Interviewer: The target is an acyl carrier protein, and this site mixes greasy helical surface with lysines and glutamates. How does an antibody Fv cover the one while accommodating the other? Here are the sequences.

Target: MSGQLAELNLEELREVVAKVLDIEAEELTDDADFVDDLEVDSLMALEVVVVLEKKYGVKIPESELKEFTCLSRAYELLQAKVQAR

Starting design: VH: DVQLQESGPSLVKPSQTLSLTCSVTGDVDDSDFWSWIRKFPGNRLEYMGYVWYYEVTDYNPSLKSRISITRDTSKNQYYLDLNSVTTEDTATYYCANPLSGYWGQGTLVTVSA VL: DIVLTQSPATLSVTPGNSVSLSCRASQSVDLLLHWYQQKSHESPRLLIKFALALLSGIPSRFSGSGSGTDFTLSINSVETEDFGMYFCQQLQGLPDTFGGGTKLEIK

This is the structural model for those sequences.
Amino acid sequence: MSGQLAELNLEELREVVAKVLDIEAEELTDDADFVDDLEVDSLMALEVVVVLEKKYGVKIPESELKEFTCLSRAYELLQAKVQAR
Amino acid sequence: DVQLQESGPSLVKPSQTLSLTCSVTGDVDDSDFWSWIRKFPGNRLEYMGYVWYYEVTDYNPSLKSRISITRDTSKNQYYLDLNSVTTEDTATYYCANPLSGYWGQGTLVTVSA
Amino acid sequence: DIVLTQSPATLSVTPGNSVSLSCRASQSVDLLLHWYQQKSHESPRLLIKFALALLSGIPSRFSGSGSGTDFTLSINSVETEDFGMYFCQQLQGLPDTFGGGTKLEIK
Repeated sequence: MSGQLAELNLEELREVVAKVLDIEAEELTDDADFVDDLEVDSLMALEVVVVLEKKYGVKIPESELKEFTCLSRAYELLQAKVQAR
Repeated sequence: DVQLQESGPSLVKPSQTLSLTCSVTGDVDDSDFWSWIRKFPGNRLEYMGYVWYYEVTDYNPSLKSRISITRDTSKNQYYLDLNSVTTEDTATYYCANPLSGYWGQGTLVTVSA
Repeated sequence: DIVLTQSPATLSVTPGNSVSLSCRASQSVDLLLHWYQQKSHESPRLLIKFALALLSGIPSRFSGSGSGTDFTLSINSVETEDFGMYFCQQLQGLPDTFGGGTKLEIK
């Protein structure tokens, strides 16, 4: 049985991103700003991107990173990408 | 501080299945990706695939018909099965987490009759 | 597959001098490129994440630069412990791919 790409689920996404950022899932609220509220820097952002690309089998070009401002926005953007895969 | 150790046979005959185990010790994080990478004679490195903590896997398309990567979270072990090997599969096999920078020491597997 | 071409294949240097190692990608990989060192009889060691970020514990004489298709690993004032193979890896395209390596050796 070869591997399967994950289906998009908001609570699972929260857990994944929180683990990569080394914070508690409760701190990663839907609208918390990654930069302003959670202090995500460029290295952390690239780590999150690689994890999400591999988990969901999608591409997140550097030009789109500015749109990933919070968890809920990330969820919407990933949803579009998962549907297009 | 994570340590990875590959184990398995060093000699496999053509057409058999190559089976390797990666044992992980130390501060293991369930969110890590655990991959298999091999180094051929002549220093060419090839990414084989990974397994992730929700059993999500991705395989190099060149291997996808022959490869299986699985995990046993209760043992912190990750497994590579490569079916129908040929002499061209002779390589040093590494388990690795390239995001954290941890690599095992590698194990040489020779495929010969 | 994205091809990574490393040059030169071999670089001979006297300790104390500085060197630059090149990795060039067949298409843009943005910043999703890692640099590794592998010494004889050792496993690869990650030096630089995402083209630019030096890992904790790696000497500051190592640095990375570039984005897109052209990347450079620089070593200021090479020390005898630095000799070995250096590889780049891209994480942008599937599958991940590696360069052919640059051997850094004593002159």

Designer: Every structure and binding effect here is a computed prediction, not a measurement. Numbering runs sequentially along each chain; H: and L: mark the binder's heavy and light chains, and unprefixed residues are the target's.

Interviewer: H:Trp52, in CDR-H2, rests against Val16, Val51 and Lys55. Suppose H:W52F is present. Does the design become a poorer binder?

Designer: No, a better one in the prediction, and it becomes the incumbent. Phenylalanine keeps Val16 and Lys55 but loses Val51. The smaller ring may settle more easily against these helices.

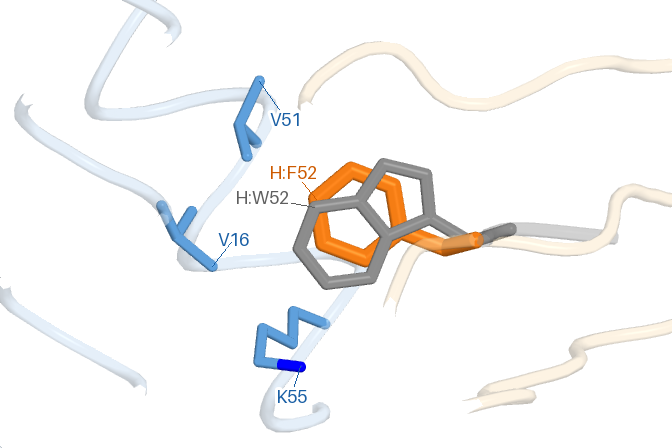
H:W52F near Val16, Val51 and Lys55, with the old side chain gray, the new one orange and target residues blue. Throughout, dashed lines are the polar contacts of just the one model drawn; the discussion ignores those that don't recur across predictions.

Interviewer: L:Leu91, in CDR-L3, touches Val50. Does L:L91H bring about stronger binding?

Designer: No, predicted binding matches the incumbent, which stays. Histidine also reaches Val50, so this spot seems to tolerate some polarity.

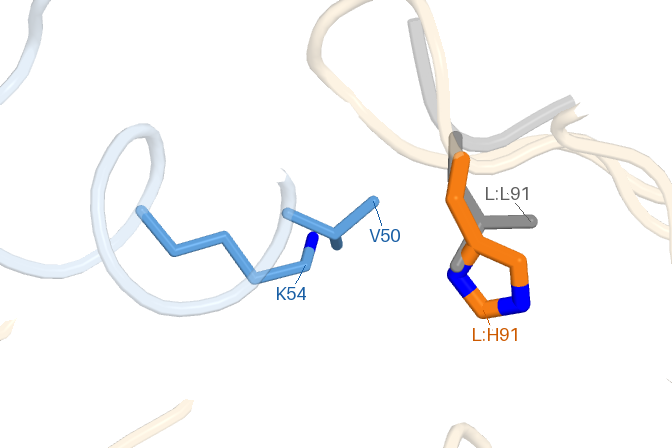
L:L91H with Val50 and Lys54.

Interviewer: L:Leu32, in CDR-L1, covers Leu46 and Val50. Is L:L32I likely to be harmful?

Designer: No, likely neutral, so leucine remains. Isoleucine keeps only Val50. Elsewhere, L:Leu91 gains a backbone hydrogen bond to Lys54 while H:Phe33 loses Val51, and these changes may cancel.

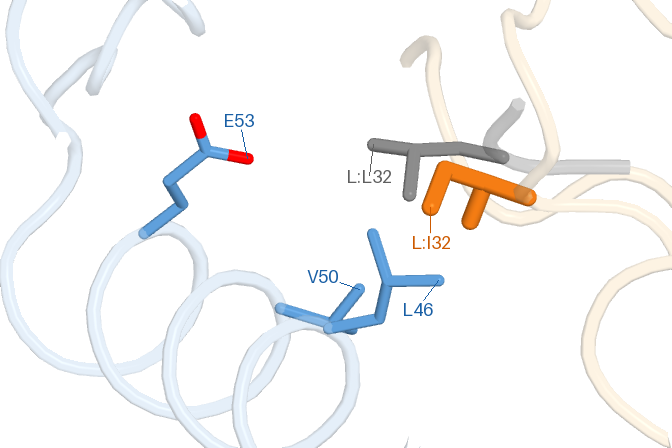
L:L32I with Leu46, Val50 and Glu53.

Interviewer: H:Asp29, in CDR-H1, lies against Lys19. Is H:D29N a help, a hindrance, or neither?

Designer: Neither, as modelled, and it is dropped. Asparagine only grazes Lys19, suggesting the negative charge contributes little here.

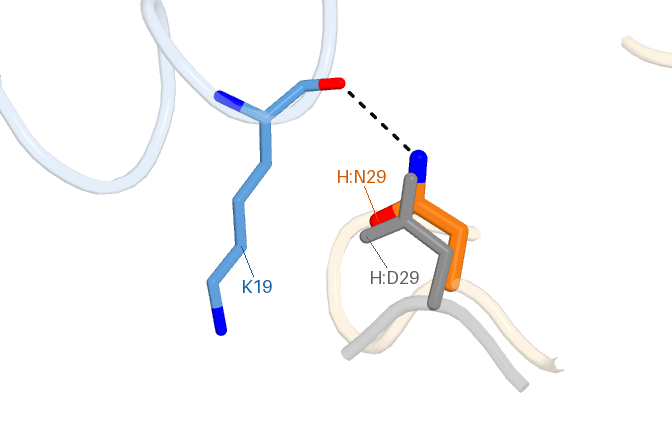
H:D29N beside Lys19.

Interviewer: H:Asp58, in CDR-H2, has no consistent target contact. With H:D58N, would we have a poorer binder?

Designer: No, a better one is predicted, and we keep it. Asparagine brushes Met1, Ser2 and Leu5. A neutral amide is probably easier than a carboxylate to shield from water beside the target's N-terminus.

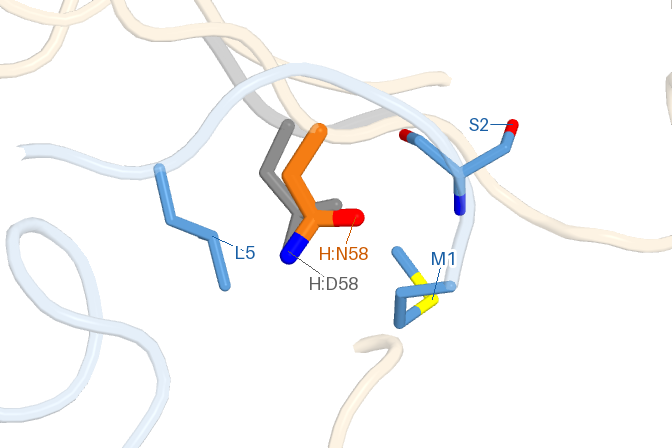
H:D58N with Met1, Ser2 and Leu5.

Interviewer: In the same loop, H:Glu55 just skims Gln4. Does H:E55G strengthen binding?

Designer: Yes, stronger predicted binding results, giving a new incumbent. Glycine also skims Gln4, but CDR-H1 shifts. H:Asp32 meets Lys19 and Val51, H:Asp29 leaves Lys19, and H:Ser31 trades its packing against Lys19 for a backbone hydrogen bond. Glycine's flexibility or the lost charge may allow better seating.

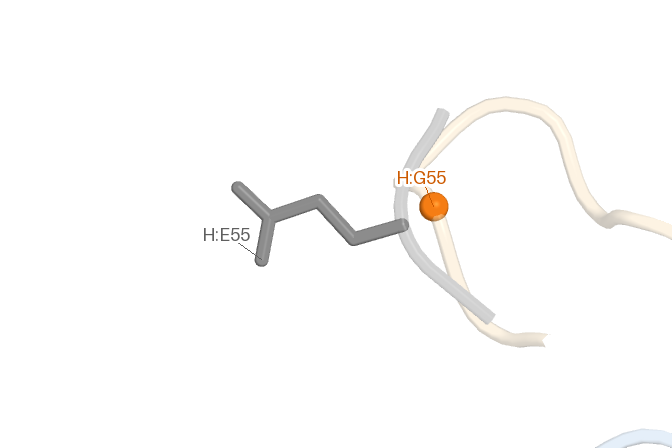
H:E55G, with no target residue close enough to be drawn.

Interviewer: In this incumbent, L:Leu32 touches only Leu46. Is L:L32I likely to do harm now?

Designer: Yes, likely harmful, so it is rejected. Isoleucine holds Leu46, L:Asp30 bonds to Glu62's backbone and H:Asp29 regains Lys19, but the new H:Ser31 and H:Asp32 contacts disappear. Since this replacement is neutral in the earlier setting, its cost presumably depends on how the whole Fv sits.

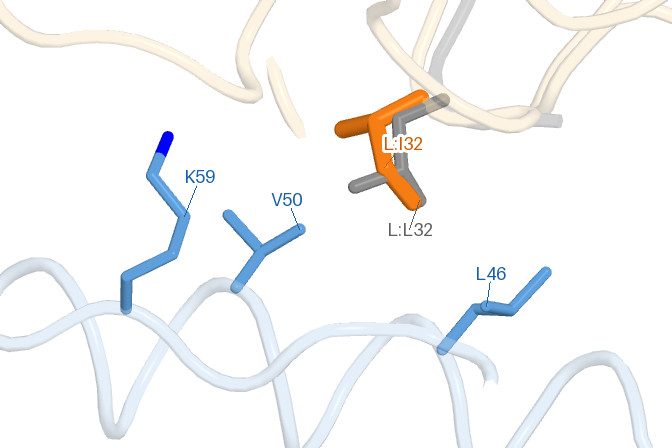
L:L32I with Leu46, Val50 and Lys59.

Interviewer: L:Gln92, in CDR-L3, lies along Lys59 and hydrogen-bonds to it through both backbone and side chain. Your verdict on L:Q92H?

Designer: A predicted help, and it joins the incumbent. Histidine stays against Lys59 but hydrogen-bonds to Glu53 instead, perhaps bridging the two. H:Leu99 gains Glu47, L:Leu94 gains Gly57, and L:Asp30 bonds to Glu62's backbone. Meanwhile H:Asp32 loses Lys19, and H:Tyr59 loses a backbone bond with Ser2.

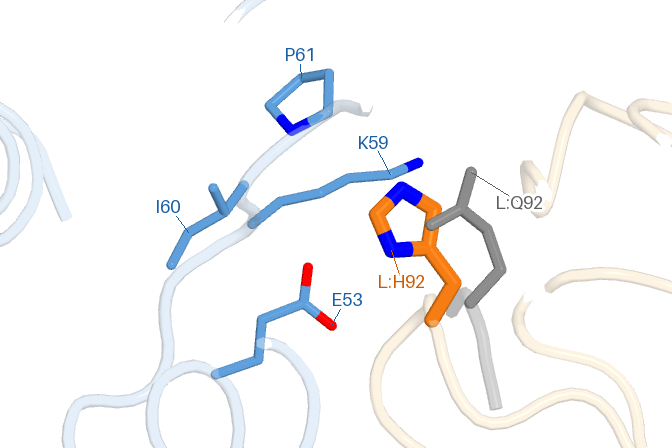
L:Q92H with Glu53, Lys59, Ile60 and Pro61.

Interviewer: H:Asp30, in CDR-H1, makes no lasting contact. Suppose we introduce H:D30N. Is the binder poorer?

Designer: No, it is predicted to be about as good, and aspartate stays. Asparagine brushes Lys19 and the H:Tyr59 bond with Ser2 returns, but the position seems too peripheral to matter.

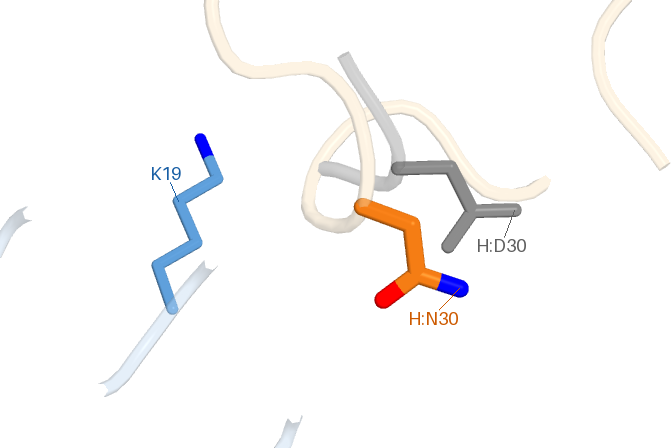
H:D30N beside Lys19.

Interviewer: L:Gly93, in CDR-L3, also lacks a regular partner. Does L:G93D bring stronger binding?

Designer: No, modelled binding weakens, so glycine remains. Aspartate forms a salt bridge with Lys59, and L:His92 hydrogen-bonds to that lysine too. But L:Leu31 loses Leu46, L:Leu32 loses Val50, and L:Asp30 loses its Glu62 bond. The charge pair apparently cannot repay the lost hydrophobic contact.

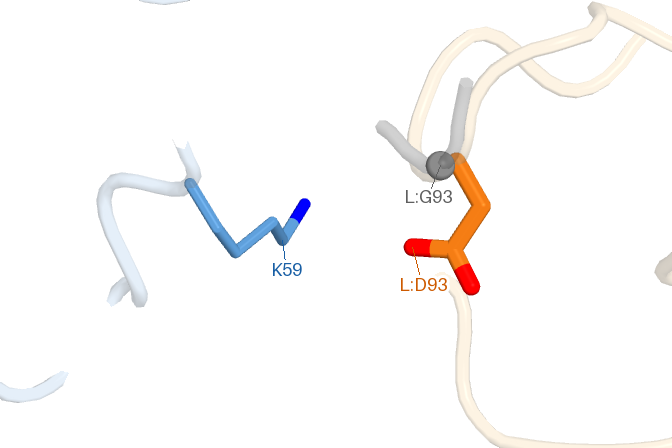
L:G93D beside Lys59.

Interviewer: H:Phe52 now sits against Val51, Lys54 and Lys55. Is the reversal, H:F52W, likely to be harmful?

Designer: Yes, likely harmful, and we keep phenylalanine. Tryptophan retains Val51 and Lys55 but not Lys54, although H:Tyr59 recovers its Ser2 bond. Both directions suggest that the smaller ring fits better.

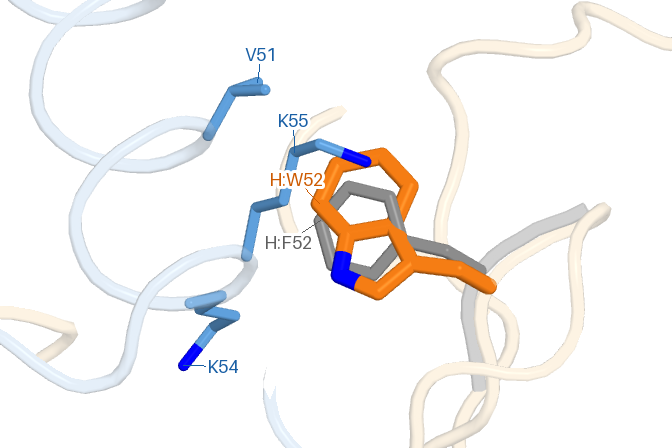
H:F52W with Val51, Lys54 and Lys55.

Interviewer: H:Thr57, in CDR-H2, pairs backbone to backbone with Gln4 and also bonds to that backbone through its side chain. Does H:T57S help, hinder, or neither?

Designer: Neither, by prediction, so the incumbent stands. Serine preserves both interactions, and threonine's methyl appears dispensable.

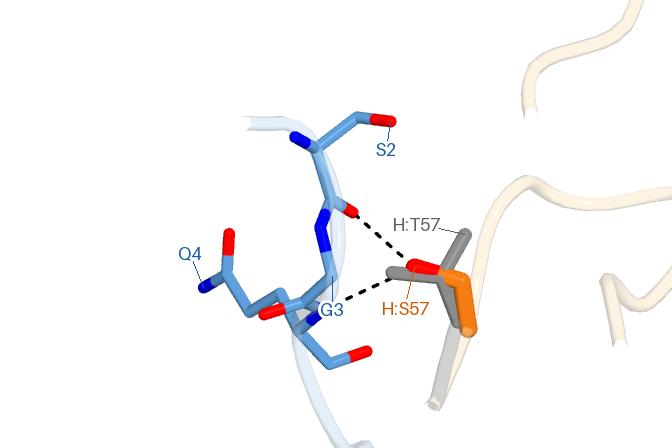
H:T57S with Ser2, Gly3 and Gln4.

Interviewer: H:Asp29 now hydrogen-bonds to Lys19 through its own backbone. Would H:D29E make a poorer binder?

Designer: No, it is expected to be about as good, and is not adopted. Glutamate makes the same backbone bond, which plausibly explains why side-chain length matters little.

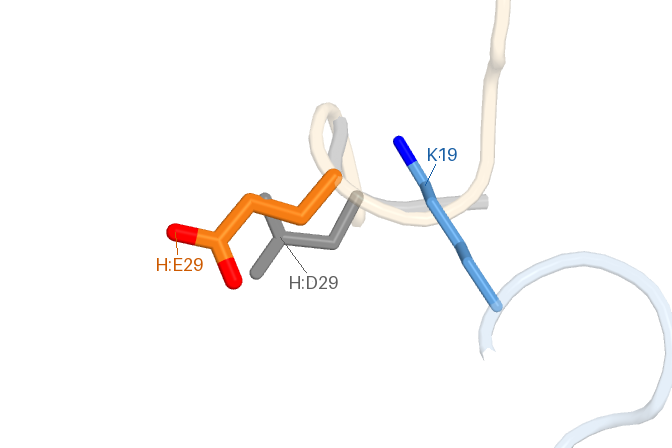
H:D29E beside Lys19.

Interviewer: H:Asn58 has settled against Leu5. Does going back with H:N58D strengthen binding?

Designer: No, computed binding weakens, and asparagine stays. Aspartate leaves Leu5 and only grazes Ser2 and Gly3, though L:Ala53 picks up Leu43. Again, a charge seems unwelcome beside this leucine.

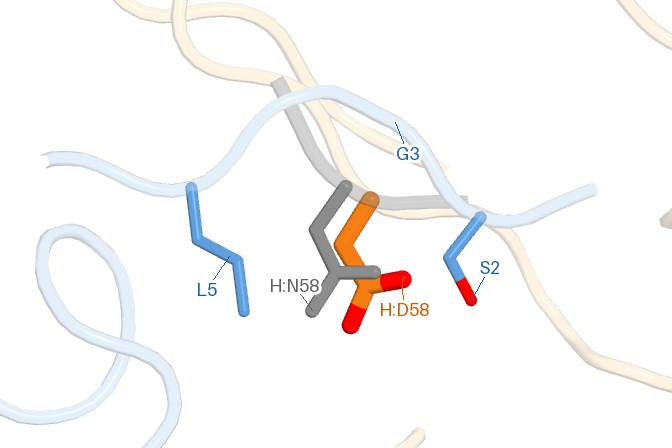
H:N58D with Ser2, Gly3 and Leu5.

Interviewer: H:Tyr50, in CDR-H2, leans on Lys54 and hydrogen-bonds to its backbone. Is H:Y50L likely to hurt?

Designer: No, likely neutral, and the incumbent is unchanged. Leucine still touches Lys54, H:Asn58 takes over the bond to its backbone, and H:Tyr59 bonds with Ser2. That may compensate for the missing hydroxyl.

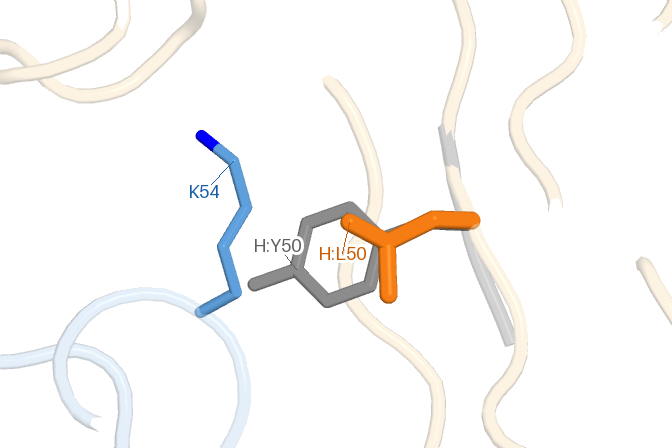
H:Y50L beside Lys54.

Interviewer: L:Phe50, in CDR-L2, nestles among Leu43, Leu46, Glu47 and Val50. What is your verdict on L:F50Y?

Designer: A large predicted hindrance, so it is discarded. Tyrosine keeps those neighbours and adds a hydrogen bond to Glu47, but the heavy chain's contacts rearrange. H:Phe52 gives up Val51 and Lys54 for Val16, and H:Val56 loses Leu5, while H:Phe33 gains Val51 and H:Tyr54 bonds to Glu15. The hydroxyl may be costly to bury, or may tilt the Fv.

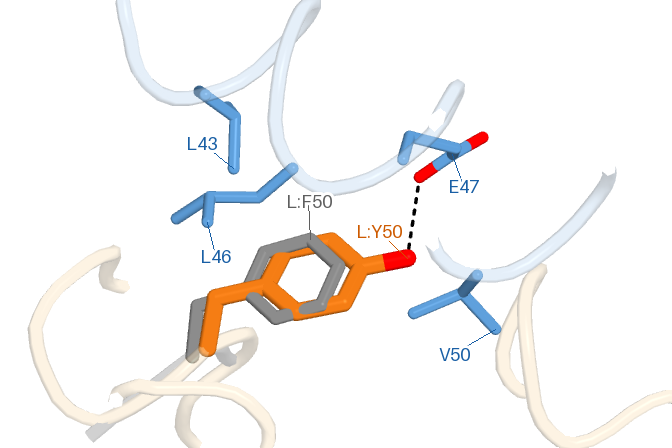
L:F50Y with Leu43, Leu46, Glu47 and Val50.

Interviewer: H:Asp32, in CDR-H1, touches Val51. Suppose it is replaced, as H:D32N. Is the binder poorer?

Designer: No, about as good in the model, and we retain aspartate. Asparagine keeps Val51 and adds Lys19, while L:Ala53 meets Leu43. The contacts do not explain why no gain follows.

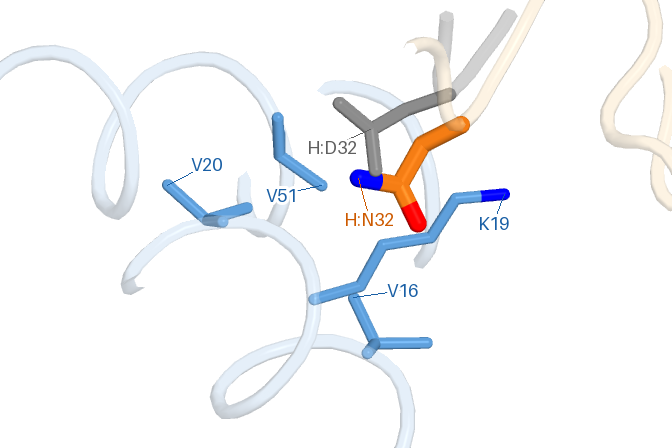
H:D32N with Val16, Lys19, Val20 and Val51.

Interviewer: L:Phe50 still contacts Leu43, Leu46, Glu47 and Val50. Does L:F50L bring about stronger binding?

Designer: No, predicted binding matches the incumbent, so phenylalanine stays. Leucine loses Val50 but holds the rest, and L:Ala53 reaches Leu43. Taken with the tyrosine result, this suggests that being nonpolar matters more here than being aromatic.

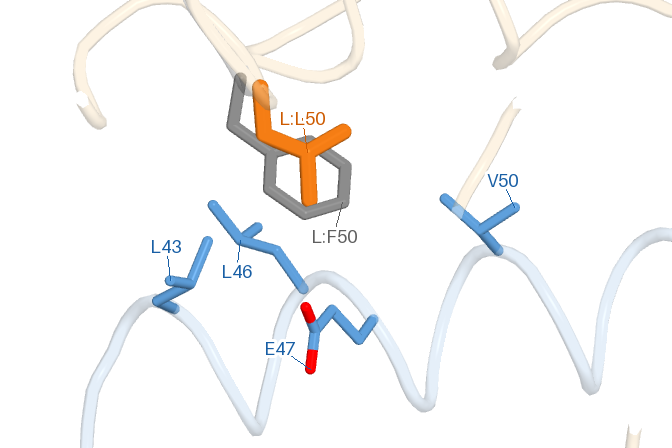
L:F50L with Leu43, Leu46, Glu47 and Val50.

Interviewer: Which design comes out best overall?

Designer: The one carrying H:W52F, H:D58N, H:E55G and L:Q92H. It is predicted to bind far better than the start, with a confidently modelled interface.

Final design: VH: DVQLQESGPSLVKPSQTLSLTCSVTGDVDDSDFWSWIRKFPGNRLEYMGYVFYYGVTNYNPSLKSRISITRDTSKNQYYLDLNSVTTEDTATYYCANPLSGYWGQGTLVTVSA VL: DIVLTQSPATLSVTPGNSVSLSCRASQSVDLLLHWYQQKSHESPRLLIKFALALLSGIPSRFSGSGSGTDFTLSINSVETEDFGMYFCQQLHGLPDTFGGGTKLEIK

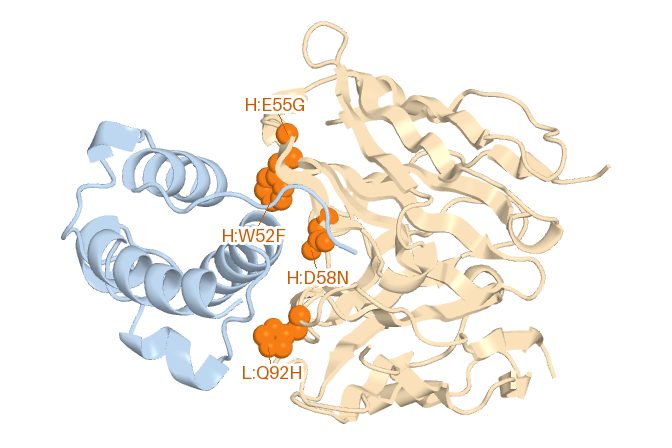
The final complex, with the target pale blue, the binder pale orange and side chains differing from the start as orange spheres.

Interviewer: What does this target want from a binder?

Designer: The predictions favor nonpolar cover for the Leu43, Leu46 and Val50 patch, supplied by L:Leu31, L:Leu32, L:Phe50, L:Leu91 and H:Leu99. Leucine also serves at L:50, and histidine at L:91. Against Val51, Lys54 and Lys55 they favor phenylalanine at H:52, with tyrosine or leucine at H:50 next to Lys54.

Near the target's N-terminus, they favor glycine at H:55, a small hydroxyl-bearing residue at H:57 and neutral asparagine at H:58. Histidine suits L:92, between Glu53 and Lys59. Salt bridges join L:Lys49 to Glu47 and L:Asp96 to Lys54, though no step tests them. The acidic CDR-H1 positions tolerate conservative replacements.

The predictions argue against tryptophan at H:52, aspartate at H:58 or L:93, isoleucine at L:32 in the later setting, and especially tyrosine at L:50. On this surface, they disfavor an added hydrogen bond or salt bridge that comes at the expense of existing hydrophobic packing.